# Side-chain replacements in an antibody Fv against a GAF domain-containing protein

## The starting design

The starting design is an antibody Fv modelled against a GAF domain-containing protein from Pseudomonadota. Binding has not been measured; all structures and outcomes here are computed predictions.

Target: MPTTAHSTPEAFRSFRQAFDAQGLRAALGELAMLSDYRYIGIWRFQDGRAAAAVHVDRQNPLEENAAEVPETATYCTFVRDSGQPFRTADSQADPRLGTHPARDVVRTYCGVPLMDSEGAVLGTLCHYDLEPRDPEQINVELMLMVSSFISLNGHLPHYPAA

Starting design: VH: EVQLVQSGAEVKKPGASVKVSCKASGYNINDYSLHWVRQAPGQGLEWIGGIQVVFNYTKYRRKFQGRVTMTADTSTSTVYMELSSLRSEDTAVYYCTRIGRQFFRNPLAYWGQGTLVTVSS VL: DVQVTQSPSSLSASVGDRVTITCRSSQSVRNIFGFNKLSWYLHKPGKAPQLLIYGASNRASGVPDRFSGSGSGTDFTLTISSLQPEDFATYYCLQTMSPERTFGQGTKVEIK

Predicted complex (target, then binder):
């Protein structure tokens, strides 16, 4: 998938413009266009489970929500538990993921924490794919700016209703 | 509450086009895909296509490819379906329908009241 | 393309009967997270279709518990445990695993 070359400030302005005009899902779509990763989402945690509060599948945009799964079946828990970005270019080549339930399905991942002002991780903002991808396509600095904007300004979606 | 309100019944001649509207309220049309389904007399339900407004993405059932166009106007929260080169077999009730919130299952949960399109010479 | 076939195409039943309708897809409709992307609808003339079951087995809000769904992958069943007068209608399954959604041909449930 082609990416549009943008400086980080330009990309963030584009995100903000889409957010103001059309909302959060549209703004996440702007981030998704910057790489060839298939999925972008905001994942929340509740009662041992994780769910996509906002989710975009670039190959099937008619599909809105991804899943509610055990949190241990996601790479998002590495982000939550460390409070730091987590990335893997190919889960099957990553020794940290040898027994992970998602290793045969989610092959590439780049996630950053969504934190409140006190540093508690409320969720994750992530790109992922079912095929290996180049992690350098993902601008982590931009993702961190976006995650701060969402979580600190009251724009973080609630855990999805059943 | 989610509501989908469709335009009124249409009578058309063969070869014409029809444009049916679906005005959405109770949600942002950029957030959920919207689909069109029809039922001709004596026939079952038939999916025509769907639109994801925020990405300007459409997918049509193959038999309608080239005759159907789905568009949206976000300022009025309205989605349109236009079907061209009408023929008598296009006589049907046309429904707009939105997917539900159910995790990763995407049922067609909310339905408009339907629009009867009659194609007669 | 994912094709979906319902059986039977029609049936006659009495109030109180147990009714079973099957739906078979040509390919698995179970996604990578293990969810079955299959739903069941009730349709009466002059009314919009009504969602009954989503995810193969989950009742939609307000649907009576006499309706149940089961199955996984390619083979699915809708069961009405005790048919009521308001249940005489045409029933459809729908797969949403593929971008091109596909309804079954319908099963008409008529009073005996």
């Amino acid at each position: 998938m082609p990416t549009t070359a943008h400086s980080t400030p330009e990309a963030f302005r584009s995100f903000r413009q889409a957010f103001d005009a059309q909302g959060l899902r549209a703004a996440l779509g702007e981030l998704a266009m910057l790489s060839d990763y298939r999925y972008i989402g905001i994942w929340r945690f509740q009662d041992g489970r994780a769910a996509a509060a906002v989710h975009v599948d670039r190959q099937n945009p008619l599909e809105e929500n991804a899943a509610e799964v055990p949190e241990t079946a996601t790479y998002c828990t590495f982000v939550r538990d460390s409070g730091q970005p987590f990335r893997t270019a190919d889960s099957q080549a990553d020794p940290r993921l040898g027994t992970h339930p998602a290793r045969d399905v989610v092959r590439t991942y780049c996630g950053v924490p969504l934190m409140d002002s006190e540093g508690a991780v409320l969720g994750t903002l992530c790109h992922y794919d079912l095929e290996p991808r180049d992690p350098e396509q993902i601008n982590v600095e931009l993702m961190l700016m976006v995650s701060s904007f969402i979580s600190l300004n009251g724009h973080l979606p609630h855990y999805p209703a059943a | 509450e989610v509501q989908l309100v469709q335009s009124g019944a249409e009578v058309k001649k063969p070869g014409a086009s029809v444009k049916v509207s679906c005005k959405a309220s109770g949600y942002n049309i950029n957030d959920y895909s919207l689909h069109w389904v029809r039922q001709a007399p004596g026939q079952g339900l038939e999916w025509i296509g769907g639109i994801q407004v925020v990405f300007n993405y459409t997918k049509y059932r193959r038999k309608f490819q080239g005759r159907v166009t789905m568009t949206a106007d976000t300022s009025t929260s309205t989605v349109y379906m236009e079907l061209s080169s009408l023929r008598s077999e296009d006589t049907a009730v046309y429904y707009c329908t939105r997917i539900g919130r159910q995790f990763f299952r995407n049922p067609l949960a909310y339905w408009g009241q339907g629009t009867l399109v009659t194609v007669s010479s | 393309d994912v094709q979906v076939t319902q059986s039977p195409s029609s049936l006659s039943a009495s109030v109180g009967d147990r009714v079973t309708i099957t739906c078979r897809s040509s390919q698995s409709v179970r996604n990578i997270f293990g969810f079955n992307k299959l739903s069941w609808y009730l349709h009466k003339p002059g009314k919009a279709p009504q969602l009954l079951i989503y995810g193969a087995s989950n009742r939609a809000s307000g649907v009576p518990d006499r309706f149940s769904g089961s199955g996984s992958g390619t083979d699915f069943t809708l069961t009405i445990s005790s048919l009521q007068p308001e249940d005489f209608a045409t029933y459809y399954c729908l797969q949403t695993m593929s971008p091109e959604r596909t309804f079954g041909q319908g099963t008409k449930v008529e009073i005996k």

Numbering is sequential along each chain. The Fv sits over target P61 to V69. Heavy-chain S33, H35 and Y57 surround target L62, heavy-chain Q52 and I99 meet target E64, and light-chain K37 forms a salt bridge with target E63. To one side, heavy-chain V54 and F55 rest on the target helix bearing A26 and G29.

## Candidate 1: heavy-chain F55->Y/F103->W

Heavy-chain F55->Y/F103->W is predicted to destabilize the complex relative to the start. Originally, F55 lies against target G29 and V56, and F103 against target E68 and P160. The larger rings may fit poorly, but the candidate cannot be placed reliably, and their effects cannot be separated. The start remains the current lead.

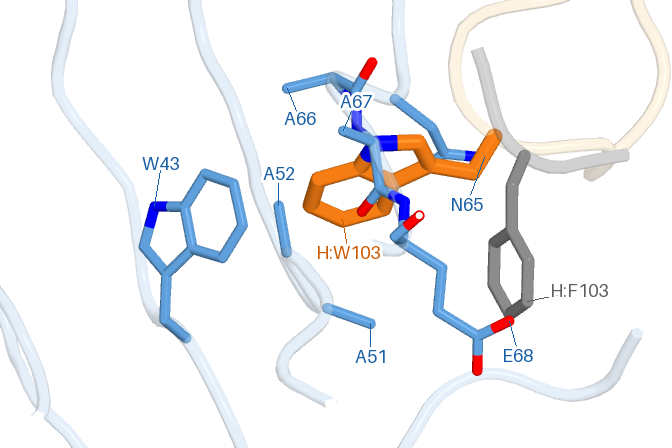
Heavy-chain F103->W laid onto the earlier pose, with the old side chain gray, the new one orange, and target residues including A51, A67 and E68 blue. Only one of the repeated predictions is pictured each time, with dashes for its possible hydrogen bonds; the text follows the consensus of the predictions, so the two can differ.

## Candidate 2: heavy-chain I99->R

After heavy-chain I99->R, the binder is expected to hold the target more loosely than the current lead does. I99, in CDR-H3, rests against target E64. Arginine could in principle pair with that acid, but no dependable pose emerges; it may be too long for the site.

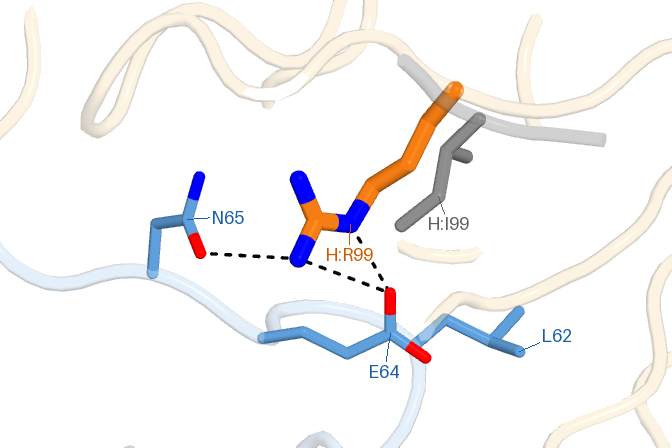
Heavy-chain I99->R with target L62, E64 and N65.

## Candidate 3: heavy-chain F103->M

When heavy-chain F103->M is introduced, the modelled complex is weaker. A flexible chain replaces the CDR-H3 ring that meets target E68 and P160. Phenylalanine's flat shape may suit this surface better, although the new pose is too uncertain to tell.

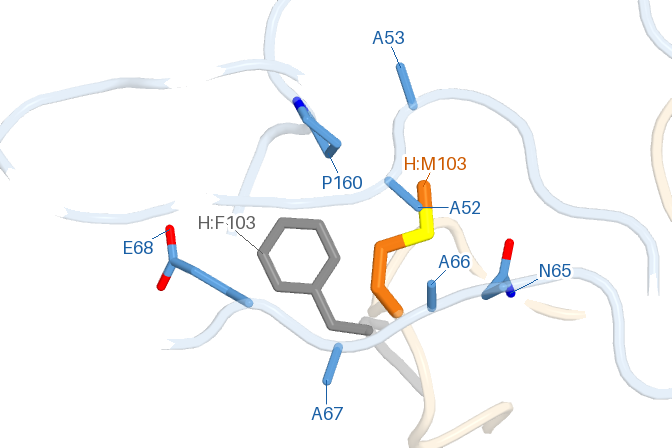
Heavy-chain F103->M with target A67, E68 and P160.

## Candidate 4: heavy-chain V54->A

Under heavy-chain V54->A, predicted affinity rises sharply. Both side chains at this CDR-H2 position touch target A26, but heavy-chain N30 now packs against target Q22 and hydrogen-bonds to its side chain and backbone. Removing the branched valine plausibly lets the loops settle against the helix. This candidate becomes the current lead.

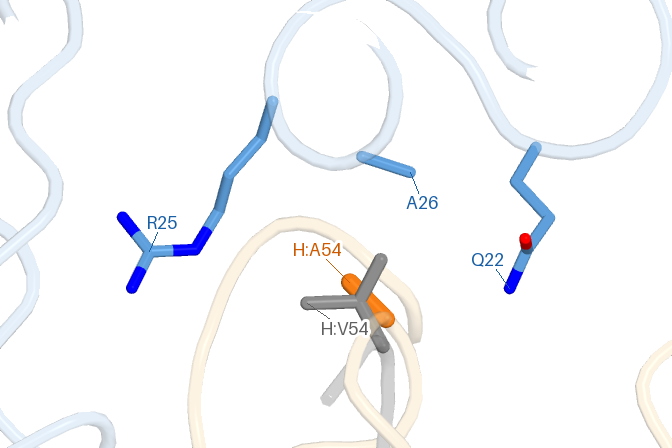
Heavy-chain V54->A with target Q22, R25 and A26.

## Candidate 5: light-chain Y54->E/P99->E

Following light-chain Y54->E/P99->E, the Fv is predicted to bind more weakly than the current lead. Framework position 54 has no lasting target contact in either form. In CDR-L3, P99 grazes target N60 and L62, and glutamate only brushes Q59 to L62, while heavy-chain F55 loses target R25. Added negative charge may suit this acidic region poorly, but neither replacement is tested alone.

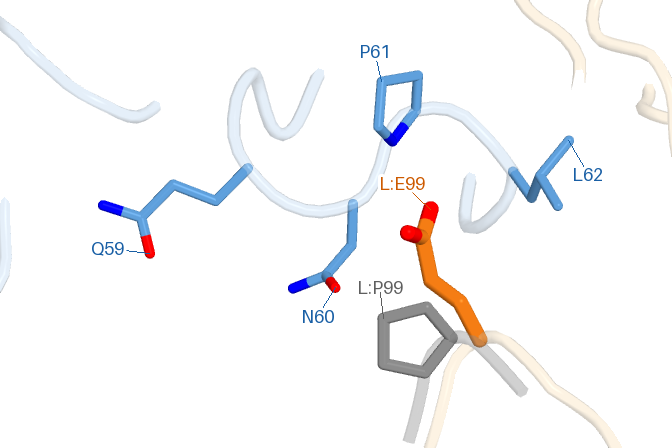
Light-chain P99->E with target Q59 to L62.

## Candidate 6: heavy-chain N106->S

Upon heavy-chain N106->S, the complex is predicted to form about as readily. This CDR-H3 residue trades packing against target E63 for a hydrogen bond to it, and heavy-chain F103 loses target A51. The changes appear to balance, and asparagine is kept.

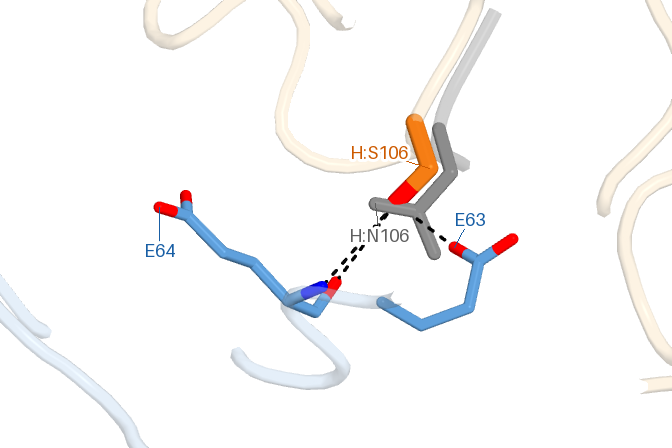
Heavy-chain N106->S with target E63 and E64.

## Candidate 7: light-chain F35->E

Light-chain F35->E stabilizes the modelled complex. Glutamate keeps this CDR-L1 position's contact with target A67 and adds a hydrogen bond to the E68 backbone, which a phenyl ring cannot make. Heavy-chain N106 gains a bond to the target E64 backbone, heavy-chain F104 reaches target E68, and heavy-chain F103 exchanges target A51 and A67 for A161. The backbone bonds probably contribute to the gain, and E35 joins heavy-chain A54 in the current lead.

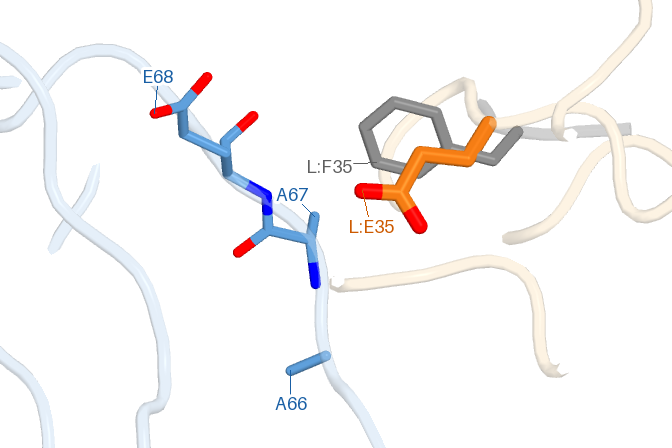
Light-chain F35->E with target A66, A67 and E68.

## Candidate 8: heavy-chain N30->R/Y57->F

After heavy-chain N30->R/Y57->F, the predicted hold on the target is far looser than the current lead's. In CDR-H1, arginine still touches target Q22 but loses asparagine's hydrogen bonds; in CDR-H2, phenylalanine keeps target P61 and L62. Light-chain R101 gains a bond to target N60, while heavy-chain F103 loses target A161 and light-chain E35 loses target A67. The missing Q22 bonds are a plausible cause, though this pair alone cannot establish it.

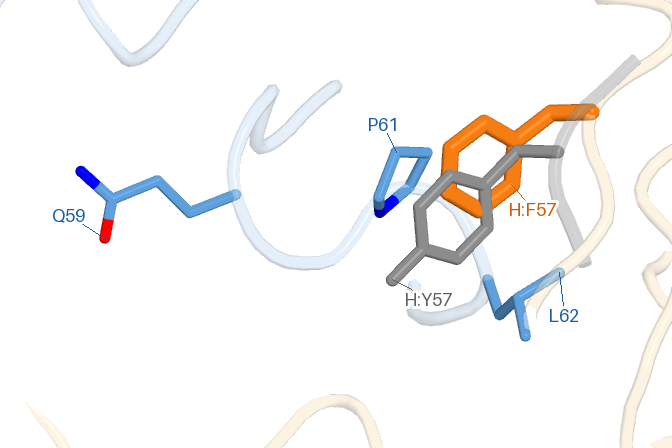
Heavy-chain Y57->F with target Q59, P61 and L62.

## Candidate 9: heavy-chain I99->L

When heavy-chain I99->L is introduced, the computed complex is about as tight. Leucine likewise lies against target E64. Heavy-chain S33 gains a hydrogen bond to that residue, heavy-chain N106 loses its bond there, and heavy-chain F104 leaves target E68. A similarly sized aliphatic side chain seems sufficient, and isoleucine stays.

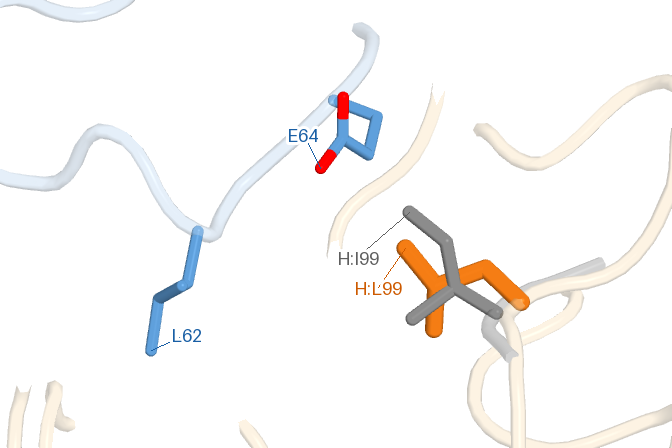
Heavy-chain I99->L with target L62 and E64.

## Candidate 10: heavy-chain N106->S

Under heavy-chain N106->S, now alongside light-chain E35, predicted affinity falls. Serine again hydrogen-bonds to target E63, but this time it costs asparagine's bond to the target E64 backbone as well as the E63 packing. That bond is absent from the earlier lead, which may explain why candidate 6 is neutral.

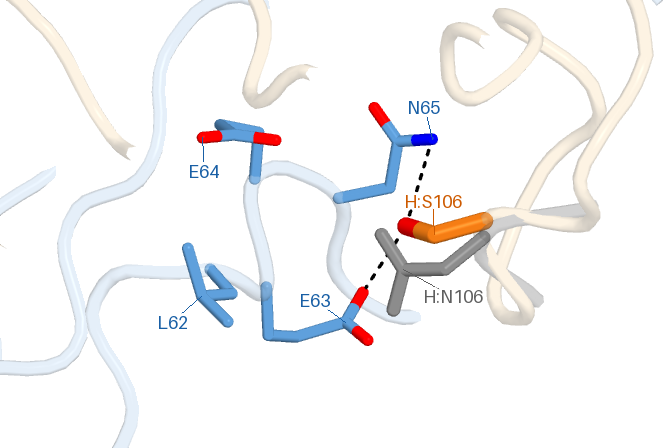
Heavy-chain N106->S with target L62 to N65.

## Candidate 11: heavy-chain F55->Y

Following heavy-chain F55->Y, the Fv is expected to bind more weakly. This CDR-H2 ring keeps target G29, V56 and P61 and adds R25, while light-chain R101 gains a hydrogen bond to target N60. These contacts do not explain the decline.

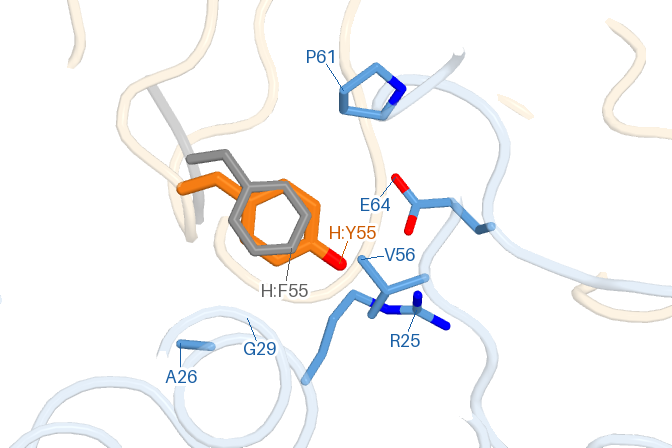
Heavy-chain F55->Y with target R25, G29, V56 and P61.

## Candidate 12: heavy-chain Y57->F

Upon heavy-chain Y57->F, the complex is predicted to form less readily. Either ring covers target P61 and L62, so the hydroxyl's role is unexplained. The loss is smaller than in candidate 8, suggesting that heavy-chain N30->R adds a cost there.

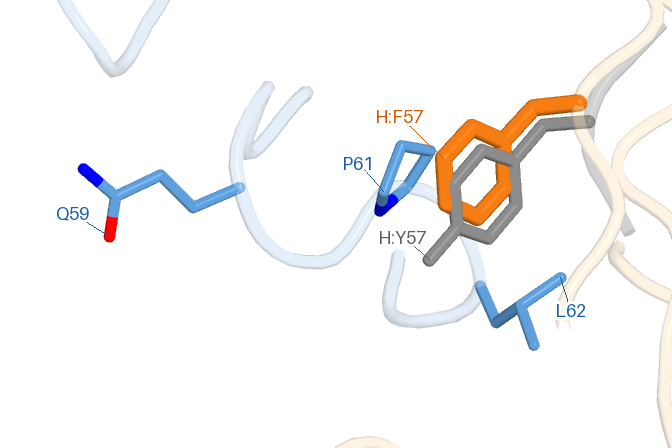
Heavy-chain Y57->F with target Q59, P61 and L62.

## Candidate 13: heavy-chain K59->I

Heavy-chain K59->I greatly destabilizes the modelled complex. The CDR-H2 lysine only skims target L62, and isoleucine makes no persistent contact. However, light-chain R101 loses its salt bridge to target E63, and heavy-chain F104 loses target E68. Lysine may therefore act indirectly, supporting the arrangement of nearby loops.

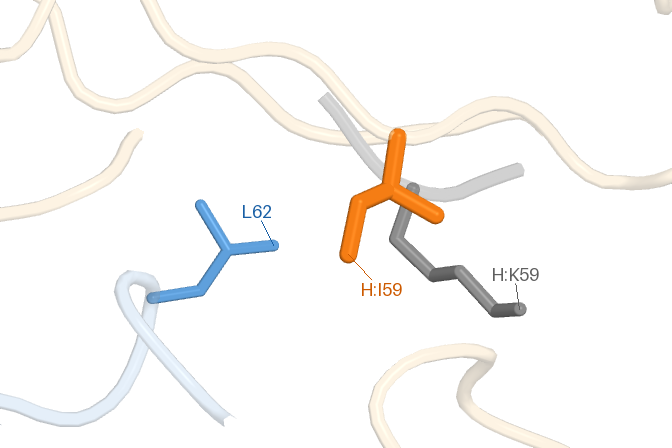
Heavy-chain K59->I with target L62.

## Candidate 14: heavy-chain N106->K

After heavy-chain N106->K, the binder is expected to grip far more loosely than the current lead. Asparagine touches target E63 and bonds to the E64 backbone, whereas the lysine candidate has no trustworthy pose. As with heavy-chain I99->R, complementary charge may not compensate for a longer side chain.

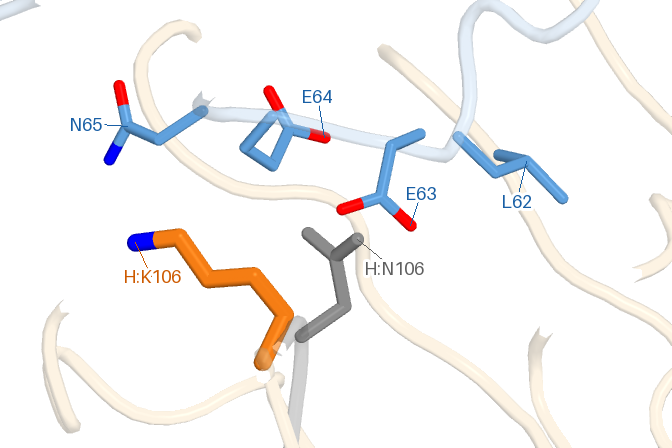
Heavy-chain N106->K with target L62 to N65.

## Candidate 15: heavy-chain Y57->R

When heavy-chain Y57->R is introduced, the predicted complex is much weaker. Arginine retains target P61 but loses L62. Phenylalanine keeps both and costs less, suggesting that an aromatic face suits this hydrophobic patch. Candidate 7 remains the current lead.

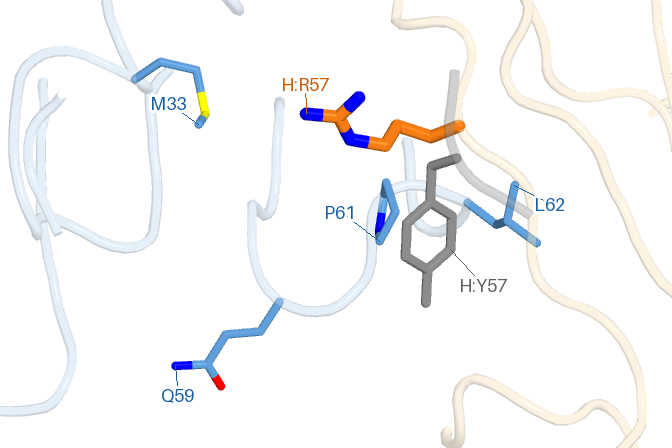
Heavy-chain Y57->R with target M33, Q59, P61 and L62.

## Candidate 16: heavy-chain S33->A/R105->P

Under heavy-chain S33->A/R105->P, predicted affinity climbs steeply. In CDR-H1, alanine gives up serine's hydrogen bond to the target L62 backbone but keeps the L62 packing and its own backbone bond to target E64. Position 105 has no steady target contact before or after, though proline may stiffen CDR-H3.

Heavy-chain Q52 gains a bond to the target P61 backbone, and heavy-chain Q102 and F104 reach target A161 and A51, respectively. Heavy-chain F55 leaves target P61, and heavy-chain F103 leaves target E68 and P160. Neither replacement can be credited alone, and both are kept.

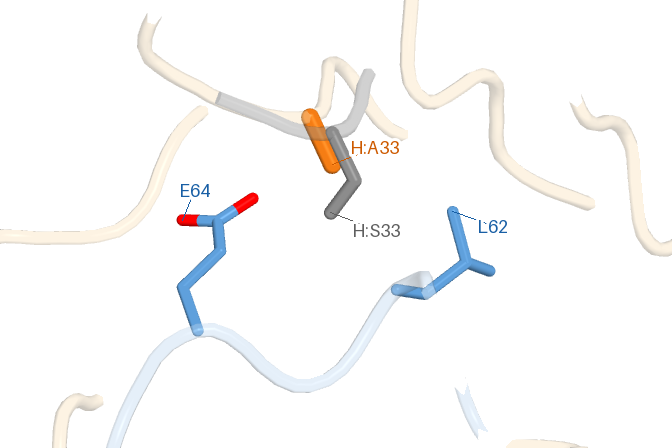
Heavy-chain S33->A with target L62 and E64.

## Heavy-chain S33->A/V54->A/R105->P with light-chain F35->E

Candidate 16 ranks best overall, with a confidently modelled interface and predicted binding far stronger than the start's.

Final design: VH: EVQLVQSGAEVKKPGASVKVSCKASGYNINDYALHWVRQAPGQGLEWIGGIQVAFNYTKYRRKFQGRVTMTADTSTSTVYMELSSLRSEDTAVYYCTRIGRQFFPNPLAYWGQGTLVTVSS VL: DVQVTQSPSSLSASVGDRVTITCRSSQSVRNIFGENKLSWYLHKPGKAPQLLIYGASNRASGVPDRFSGSGSGTDFTLTISSLQPEDFATYYCLQTMSPERTFGQGTKVEIK

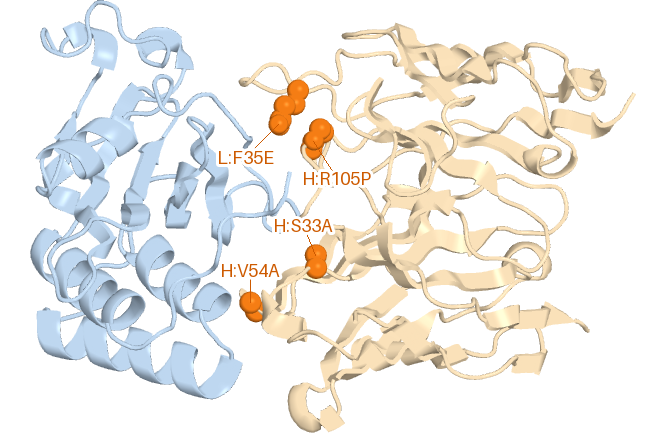
The final complex, with the target pale blue, the binder pale orange and side chains that differ from the start as orange spheres.

The predictions favor a binder centred on target P61 to E64. Heavy-chain A33, H35, Y57 and K59 enclose target L62, with tyrosine preferred at 57 and lysine at 59. Target E64 takes a hydrogen bond from heavy-chain Q52 and packing from isoleucine or leucine at heavy-chain 99, while light-chain K37 and R101 supply positive charge for target E63.

At the target helix, they favor a small residue at heavy-chain 54, phenylalanine at 55 and probably a hydrogen-bonding asparagine at 30. Around target A67, the best design uses aromatic heavy-chain F104 and light-chain F33, with glutamate at light-chain 35. Heavy-chain A33 and P105 are supported only as a pair. The predictions argue against long basic side chains at heavy-chain 57, 99 and 106, despite the nearby acids, and against treating a lightly contacting residue such as heavy-chain K59 as dispensable.